Biochemist: The target is a YCII-related domain-containing protein from Duganella guangzhouensis: MTRVTFLARRSVMPTTKYVLFYKPDPAAFPKAGALFPSHVAHFSAFREQGRLISFGAFADLVGHGSMGIFPSKADAEEFVKNDPFVKEGIVATHEIREWTDSVG

The starting nanobody, numbered sequentially along its chain, is: QVQLQESGGGLVQPGGSLRLSCAASGSTFGIVIMGWYRQAPGKQRELVAAITDTGDTNYADSVKGRFTISRDNAKNTVYLQMNSLKPEDTAVYYCTAVNLRDVEQYWGQGTQVTVSS

Predicted complex (target, then binder):
Amino acid sequence: MTRVTFLARRSVMPTTKYVLFYKPDPAAFPKAGALFPSHVAHFSAFREQGRLISFGAFADLVGHGSMGIFPSKADAEEFVKNDPFVKEGIVATHEIREWTDSVG
Amino acid sequence: QVQLQESGGGLVQPGGSLRLSCAASGSTFGIVIMGWYRQAPGKQRELVAAITDTGDTNYADSVKGRFTISRDNAKNTVYLQMNSLKPEDTAVYYCTAVNLRDVEQYWGQGTQVTVSS
């Protein structure tokens, strides 16, 4: 119930997305070189299937890691499960957070 | 596109030292990892040492304390100082680089290191 319609005005259609954060192990991360093509193949396949919206690295890659945006929690969980960087210990920890995308 | 050129390989006696260099050229903006892998006849290629653009390093257990990786970011060059060399270090040594700008991994042609009396 809204008495002041300008406060309830909507200009976008928000959606729910899931953000995966990777934190690399700084000691293991230099080993990522040989695994890089398989990691690229992994996220490229997910994107082609519509199971990954965006994926990339922060400017301070070792300090801040990387993130991906997924349409469902299940897609994010499956991505982590099968990522060569997770399997081989390049990624020390990960976190998935539900995210309201206010612009769509 | 990145091209990698190794140098500094050769024949050396056990206990000796060599310094490998690998210079990157071309589209080098965005290189975040450089390193060295080696392959001996009949063996799989294995990591020797790698270094990030911020100086984080990783070494194979077999070379710790004997090999030192370093990097000159201004020259886009990685170095491997190899001390106390053993016959088991004999291999072709390959330089590698990972470039996040073009999302690609590059390899050099390799340089032979032979440790023999």

Structural biologist: Every structure here, and every gain, loss or lack of change, is a computational estimate rather than a measurement.

Biochemist: What does the nanobody mutation p.Thr54Ile do in CDR2?

Structural biologist: It is predicted to be strongly deleterious. Thr54 only grazes the target's Val62, and with isoleucine the complex has no reliable pose. Losing a hydroxyl may disturb the loop, but so faint a contact doesn't explain the result.

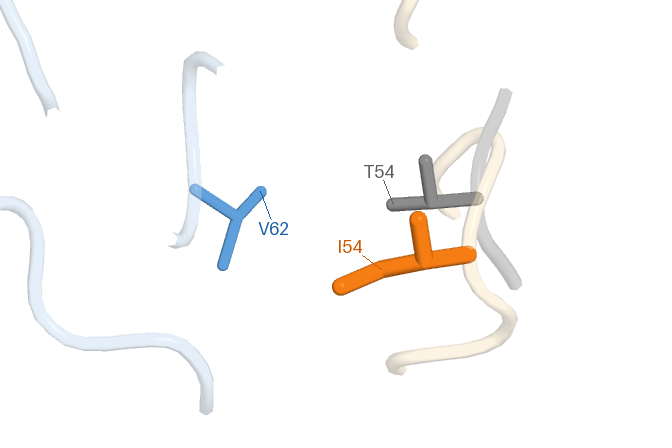
Close-up of p.Thr54Ile near target Val62, with the old side chain gray, the new one orange and the target's residues blue. Throughout, dashed lines are the polar contacts of just the one model drawn; some don't hold up in repeat predictions, and the text doesn't count them.

Biochemist: And p.Ala50Tyr, also in CDR2?

Structural biologist: That ranks far worse. Ala50 rests against Pro30 in a target helix, whereas the tyrosine variant cannot be placed with confidence. Probably a methyl group fits there and an aromatic ring does not.

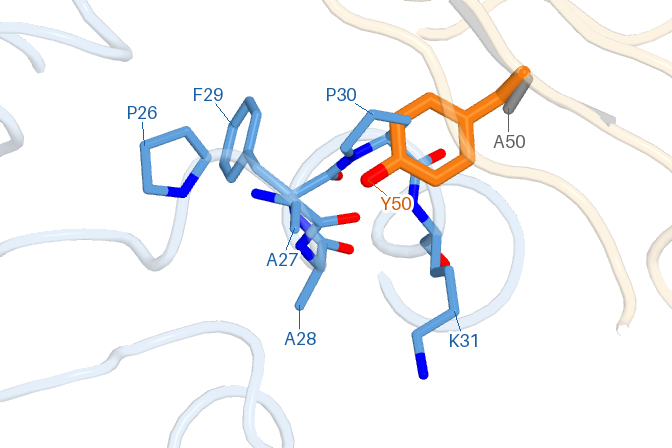
The p.Ala50Tyr variant laid onto the earlier design's pose, beside target residues Pro26 to Lys31.

Biochemist: How does p.Val98Ile fare in CDR3?

Structural biologist: It is predicted to be beneficial and becomes the working design. Valine touches the target's Gly33 and Phe36, while isoleucine contacts just Phe36. The binder's Gln105 also trades its contact with target Pro37 for one with Phe36. The extra carbon may improve the fit around that aromatic ring.

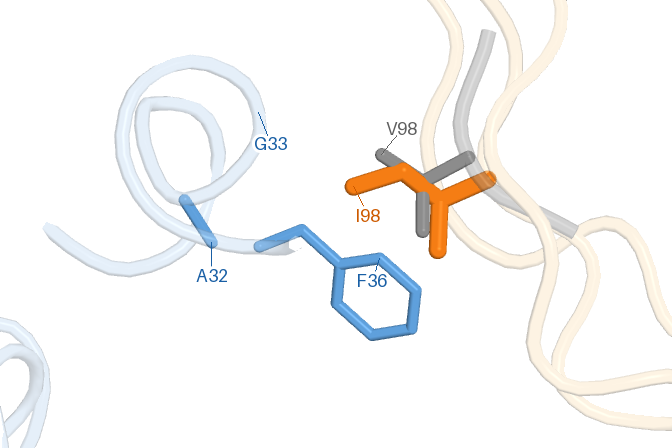
The p.Val98Ile mutation with target Ala32, Gly33 and Phe36.

Biochemist: What about p.Val103Arg, further along that loop?

Structural biologist: It is predicted to diminish binding sharply. Val103 lies against the target's Phe36 and Val40, and arginine leaves no credible pose. A long, charged side chain seems poorly suited to that greasy patch.

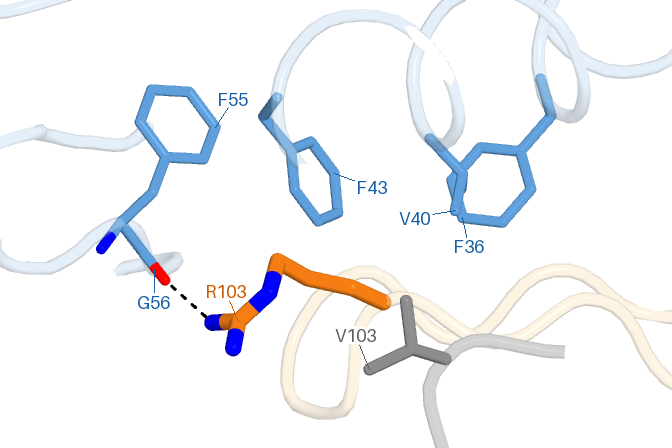
The p.Val103Arg mutation with target Phe36, Val40, Phe43, Phe55 and Gly56.

Biochemist: And next door, p.Glu104Met?

Structural biologist: This ranks much worse too. Glu104 hardly reaches the target's Phe36, yet with methionine the placement of the nanobody becomes uncertain. The contacts offer no explanation.

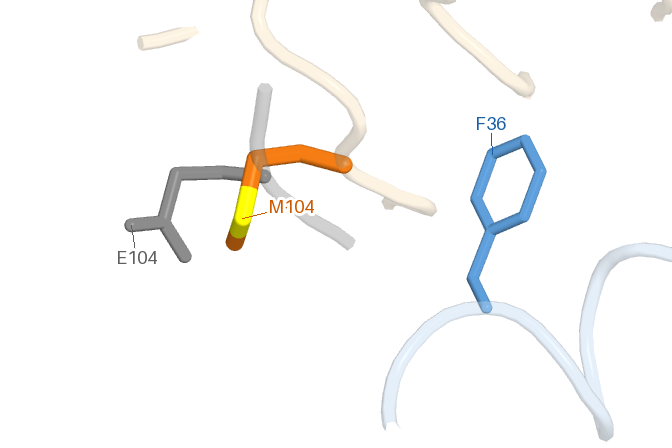
The p.Glu104Met mutation near target Phe36.

Biochemist: What happens with p.Asn58Met in CDR2?

Structural biologist: The predicted effect is heavily deleterious. Asn58 hydrogen-bonds to the backbone of target Ala27 and leans on the target's Pro30 and Lys31. Methionine has no amide to make that bond, which may be why no dependable pose emerges.

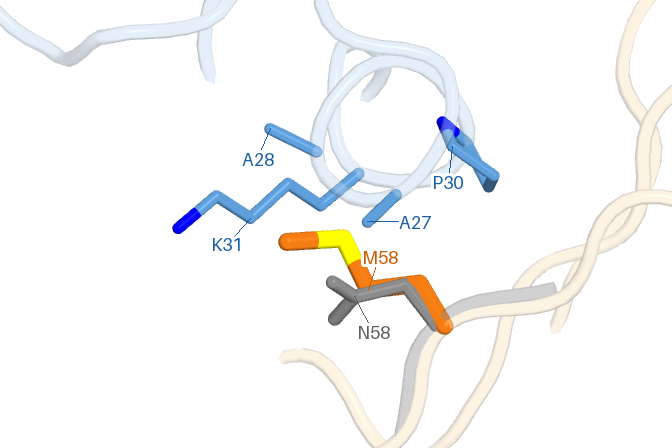
The p.Asn58Met variant superposed on the earlier design's pose, with target Ala27, Ala28, Pro30 and Lys31.

Biochemist: Does p.Val32Ser in CDR1 make a difference?

Structural biologist: Yes, it ranks far worse. In the working design Val32 nestles against Leu61 in a target loop, but serine keeps no consistent contact with the target. It is presumably too small and polar to partner a leucine.

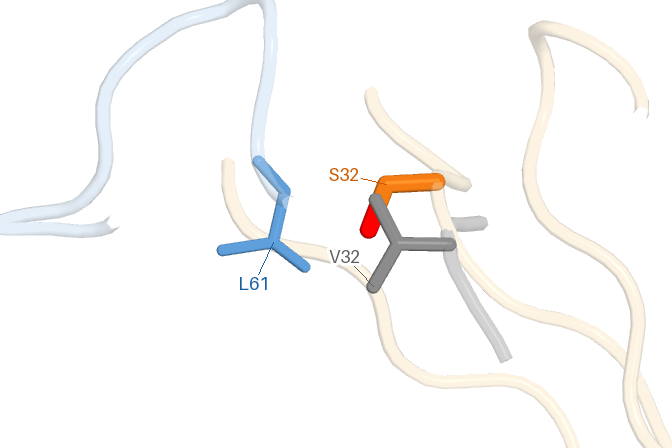
The p.Val32Ser mutation beside target Leu61.

Biochemist: What does serine do at position 58, in p.Asn58Ser?

Structural biologist: It is predicted to diminish binding. Serine still touches the target's Pro30 and Lys31, but the hydrogen bond to Ala27 is gone, perhaps because the hydroxyl cannot reach. The binder's Ile33 also loses target Pro30, and its Gln105 loses target Phe36.

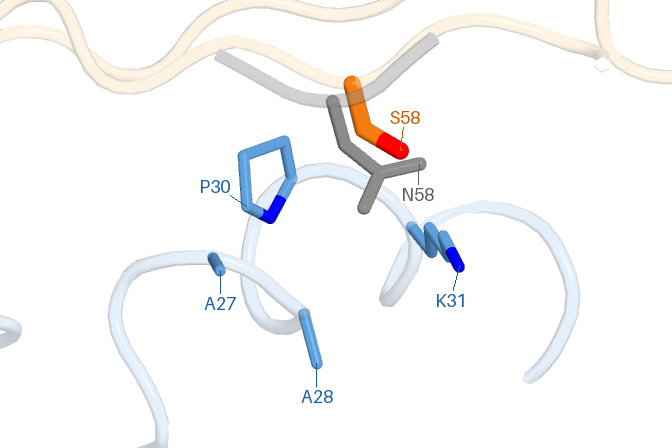
The p.Asn58Ser mutation with target Ala27, Ala28, Pro30 and Lys31.

Biochemist: How about p.Asp56Tyr in CDR2?

Structural biologist: That is predicted to be neutral, so Asp56 stays. Tyrosine keeps aspartate's contact with target Pro26 and adds Val62, while the binder's Ile98 picks up target Gly33. The position seems to have room for a ring, but extra contacts need not mean a better design.

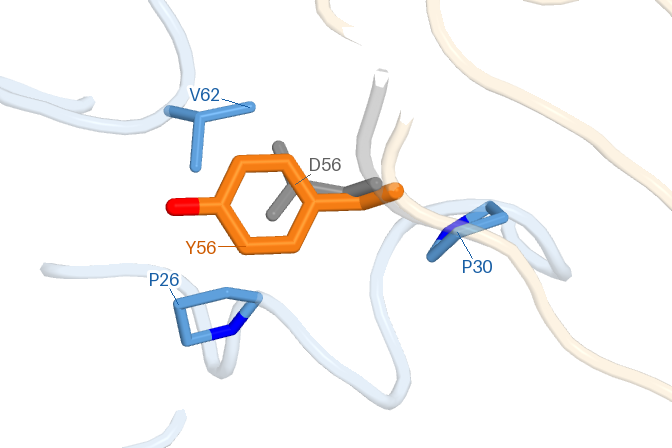
The p.Asp56Tyr mutation with target Pro26, Pro30 and Val62.

Biochemist: And p.Leu100Ala in CDR3?

Structural biologist: A large drop in binding is predicted. Leu100 sits against the target's Phe36, and alanine yields no trustworthy pose. Trimming the side chain probably strips away hydrophobic cover that this ring needs.

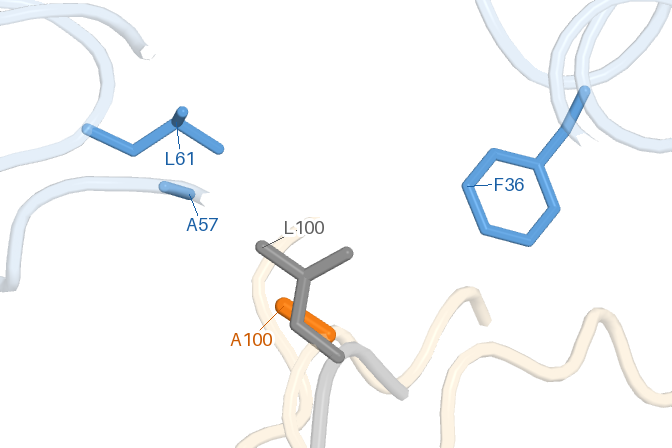
The p.Leu100Ala variant overlaid on the earlier design's pose, with target Phe36, Ala57 and Leu61.

Biochemist: Returning to position 50, what comes of p.Ala50Leu?

Structural biologist: It ranks far worse. Alanine's contact with target Pro30 again gives way to an unresolved pose. Leucine is nonpolar, like alanine, so size looks like the difficulty, as with tyrosine.

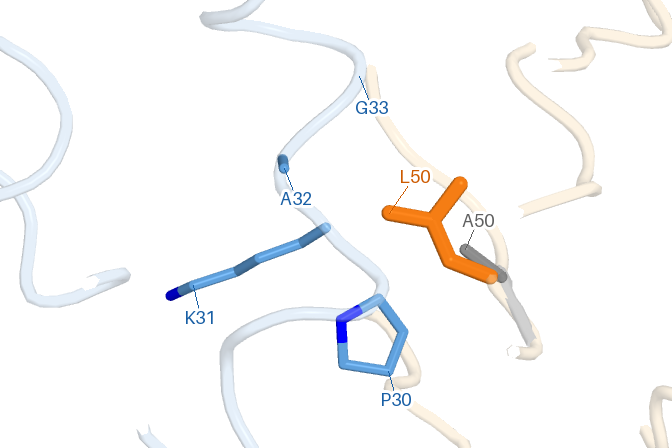
The p.Ala50Leu variant set onto the earlier design's pose, beside target Pro30, Lys31, Ala32 and Gly33.

Biochemist: What about p.Thr52Leu, in the same loop?

Structural biologist: It is predicted to boost binding, and it joins Ile98 in the working design. Threonine contacts the target's Pro30 and Val62, whereas leucine contacts Phe29 and Pro30. Elsewhere, the binder's Thr54 settles against target Val62 and its Leu100 gains target Leu61, though its Val103 eases off target Val40. A longer nonpolar side chain plausibly suits the phenylalanine and proline rings better.

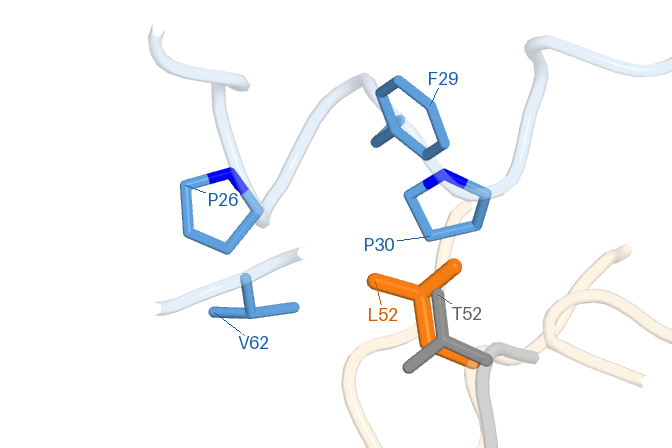
The p.Thr52Leu mutation with target Pro26, Phe29, Pro30 and Val62.

Biochemist: And if that leucine becomes valine, p.Leu52Val?

Structural biologist: The design ranks worse, so leucine stays. Valine still meets the target's Phe29 and Pro30, but other binder residues let go: Ile33 of target Pro30, Thr54 of target Val62, and Leu100 of target Leu61. Valine is shaped much like threonine, which suggests that leucine's reach matters as well as its hydrophobicity.

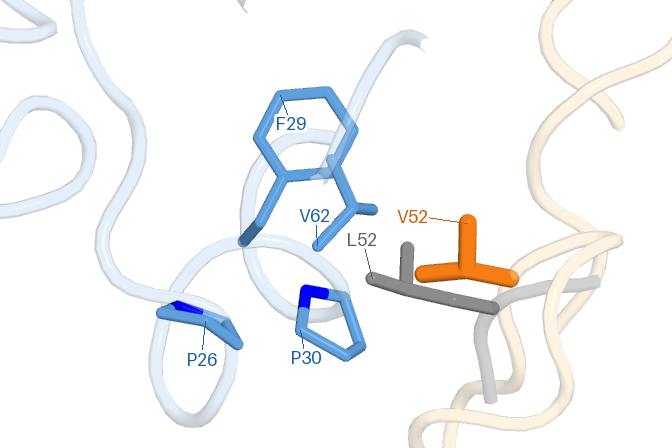
The p.Leu52Val mutation with target Pro26, Phe29, Pro30 and Val62.

Biochemist: What does the trial of p.Thr57Ala in CDR2 show?

Structural biologist: It ranks about the same, and threonine is kept. Both residues merely brush the target's Ala27 and Pro30, so the hydroxyl appears to contribute little.

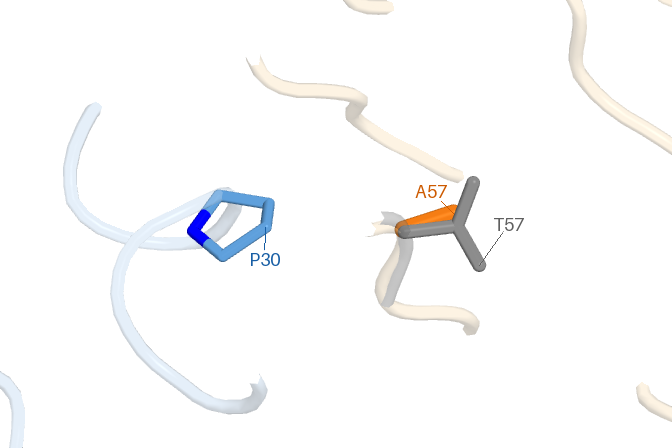
The p.Thr57Ala mutation near target Pro30.

Biochemist: And a positive charge there, p.Thr57Lys?

Structural biologist: The prediction is neutral again, leaving the working design unchanged. Lysine has the same glancing contact with target Ala27 and Pro30. The side chain may point mostly toward solvent, where length and charge are easily accommodated.

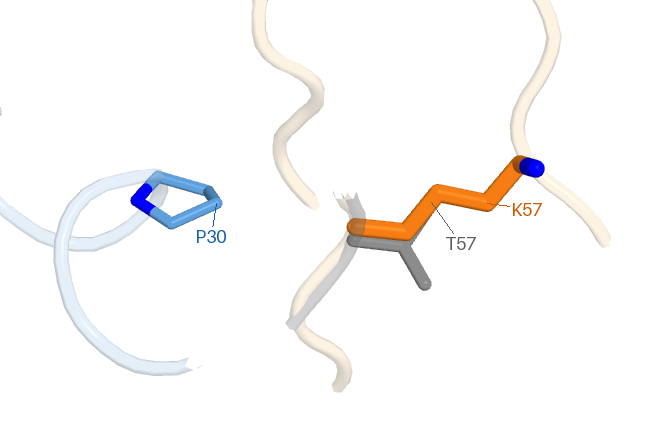
The p.Thr57Lys mutation near target Pro30.

Biochemist: How does p.Asn58Thr compare with the working design?

Structural biologist: It is predicted to be strongly deleterious. Threonine holds on to target Pro30 and Lys31 but lacks the hydrogen bond to Ala27. The binder's Tyr37 also loses target Gly33, and its Gln105 loses target Phe36. With methionine, serine and threonine all ranking lower, asparagine's amide seems to supply the geometry that the target backbone needs.

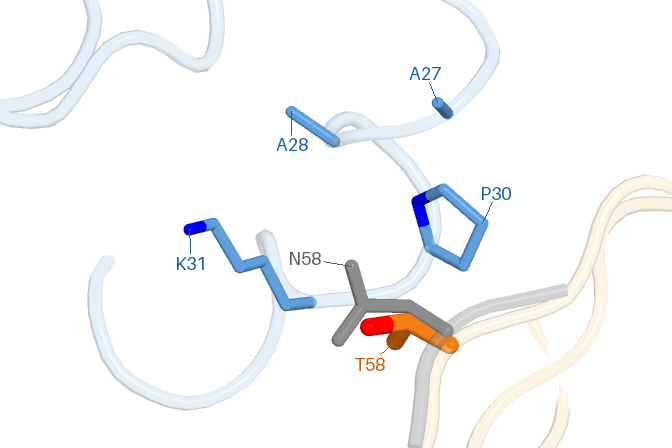
The p.Asn58Thr mutation with target Ala27, Ala28, Pro30 and Lys31.

Biochemist: What is the outcome of p.Ala50Glu?

Structural biologist: It ranks much worse. Where alanine fits against target Pro30, glutamate gives no convincing pose. Aromatic, aliphatic and acidic replacements all fare badly and all are larger, which points to a lack of space.

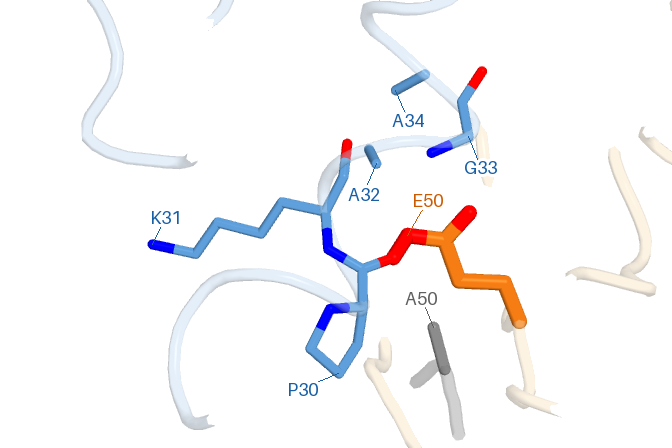
The p.Ala50Glu mutation beside target residues Pro30 to Ala34.

Biochemist: And an aromatic ring at position 57, p.Thr57Phe?

Structural biologist: That is predicted to be beneficial, and the working design now carries it with Leu52 and Ile98. Like threonine, phenylalanine only skims the target's Ala27 and Pro30, and the binder's Ile33 actually loses its contact with Pro30. The contacts don't account for the gain.

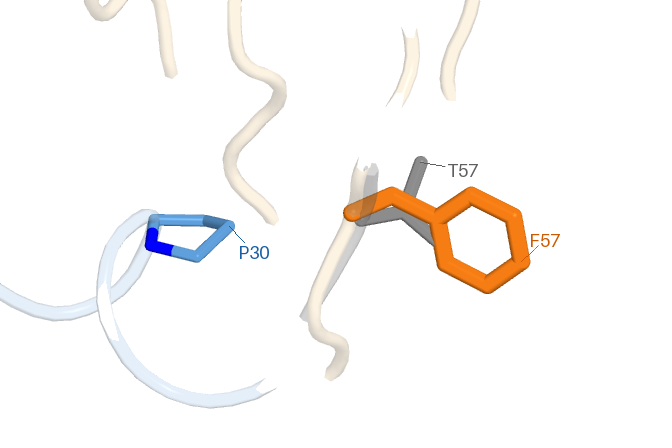
The p.Thr57Phe mutation near target Pro30.

Biochemist: What does p.Val103Asn do in CDR3?

Structural biologist: It is predicted to diminish binding, so valine stays. By now Val103 only grazes the target's Phe36, Val40 and Phe43, as does asparagine. However, the binder's Leu100 loses target Leu61 and its Gln105 loses target Phe36. Together with the arginine result, this suggests that polar side chains sit poorly beside this hydrophobic patch.

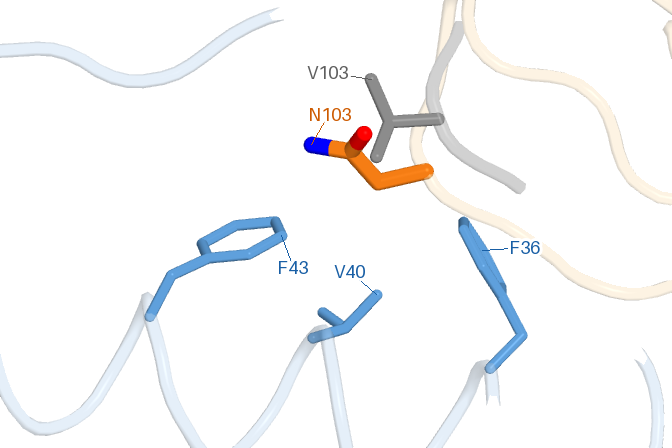
The p.Val103Asn mutation with target Phe36, Val40 and Phe43.

Biochemist: Which design comes out best overall?

Structural biologist: The one combining p.Thr52Leu, p.Thr57Phe and p.Val98Ile. It ranks far better than the starting nanobody, and its interface is predicted with confidence. Its sequence is: QVQLQESGGGLVQPGGSLRLSCAASGSTFGIVIMGWYRQAPGKQRELVAAILDTGDFNYADSVKGRFTISRDNAKNTVYLQMNSLKPEDTAVYYCTAINLRDVEQYWGQGTQVTVSS

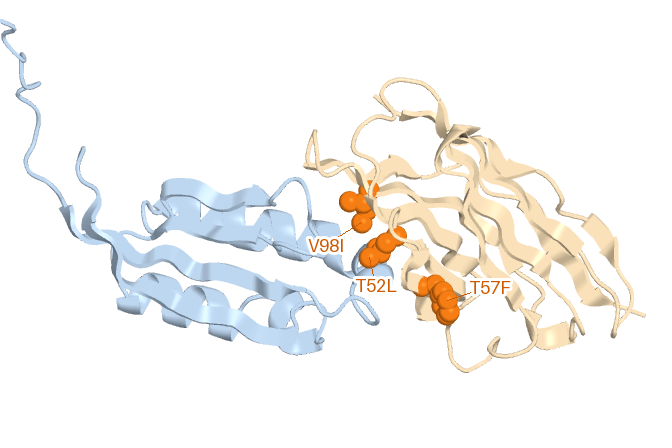
The whole final complex, with the target pale blue, the binder pale orange and the side chains that differ from the start shown as orange spheres.

Biochemist: So what does this target want from a binder?

Structural biologist: The predictions favor close nonpolar packing around the target's Phe29, Pro30 and Phe36. On the binder, that means a small Ala50 against Pro30, a longer Leu52 across Phe29 and Pro30, and Ile98 and Leu100 against Phe36. The binder's Leu100 also reaches target Leu61, and positions 32 and 103 do better with valine than with the polar replacements tried.

Hydrogen bonds run to the target's backbone, from the binder's Asn58 to Ala27, its Tyr37 to Ala34 and its Gln105 to Gly33. Of these binder residues only Asn58 is varied, and every replacement ranks worse. The binder's Ile33 and Leu47, also untested, rest on target Phe29 and Lys31 respectively. Binder positions 56 and 57 are more tolerant, with phenylalanine preferred at 57 for reasons that remain unclear.

The changes to avoid, on these predictions, are added bulk at 50, shorter side chains at 52 or 100, polar residues at 32 or 103, and loss of the amide at 58. The binder's Thr54 and Glu104 also deserve caution, since even a residue with little target contact can be costly to replace.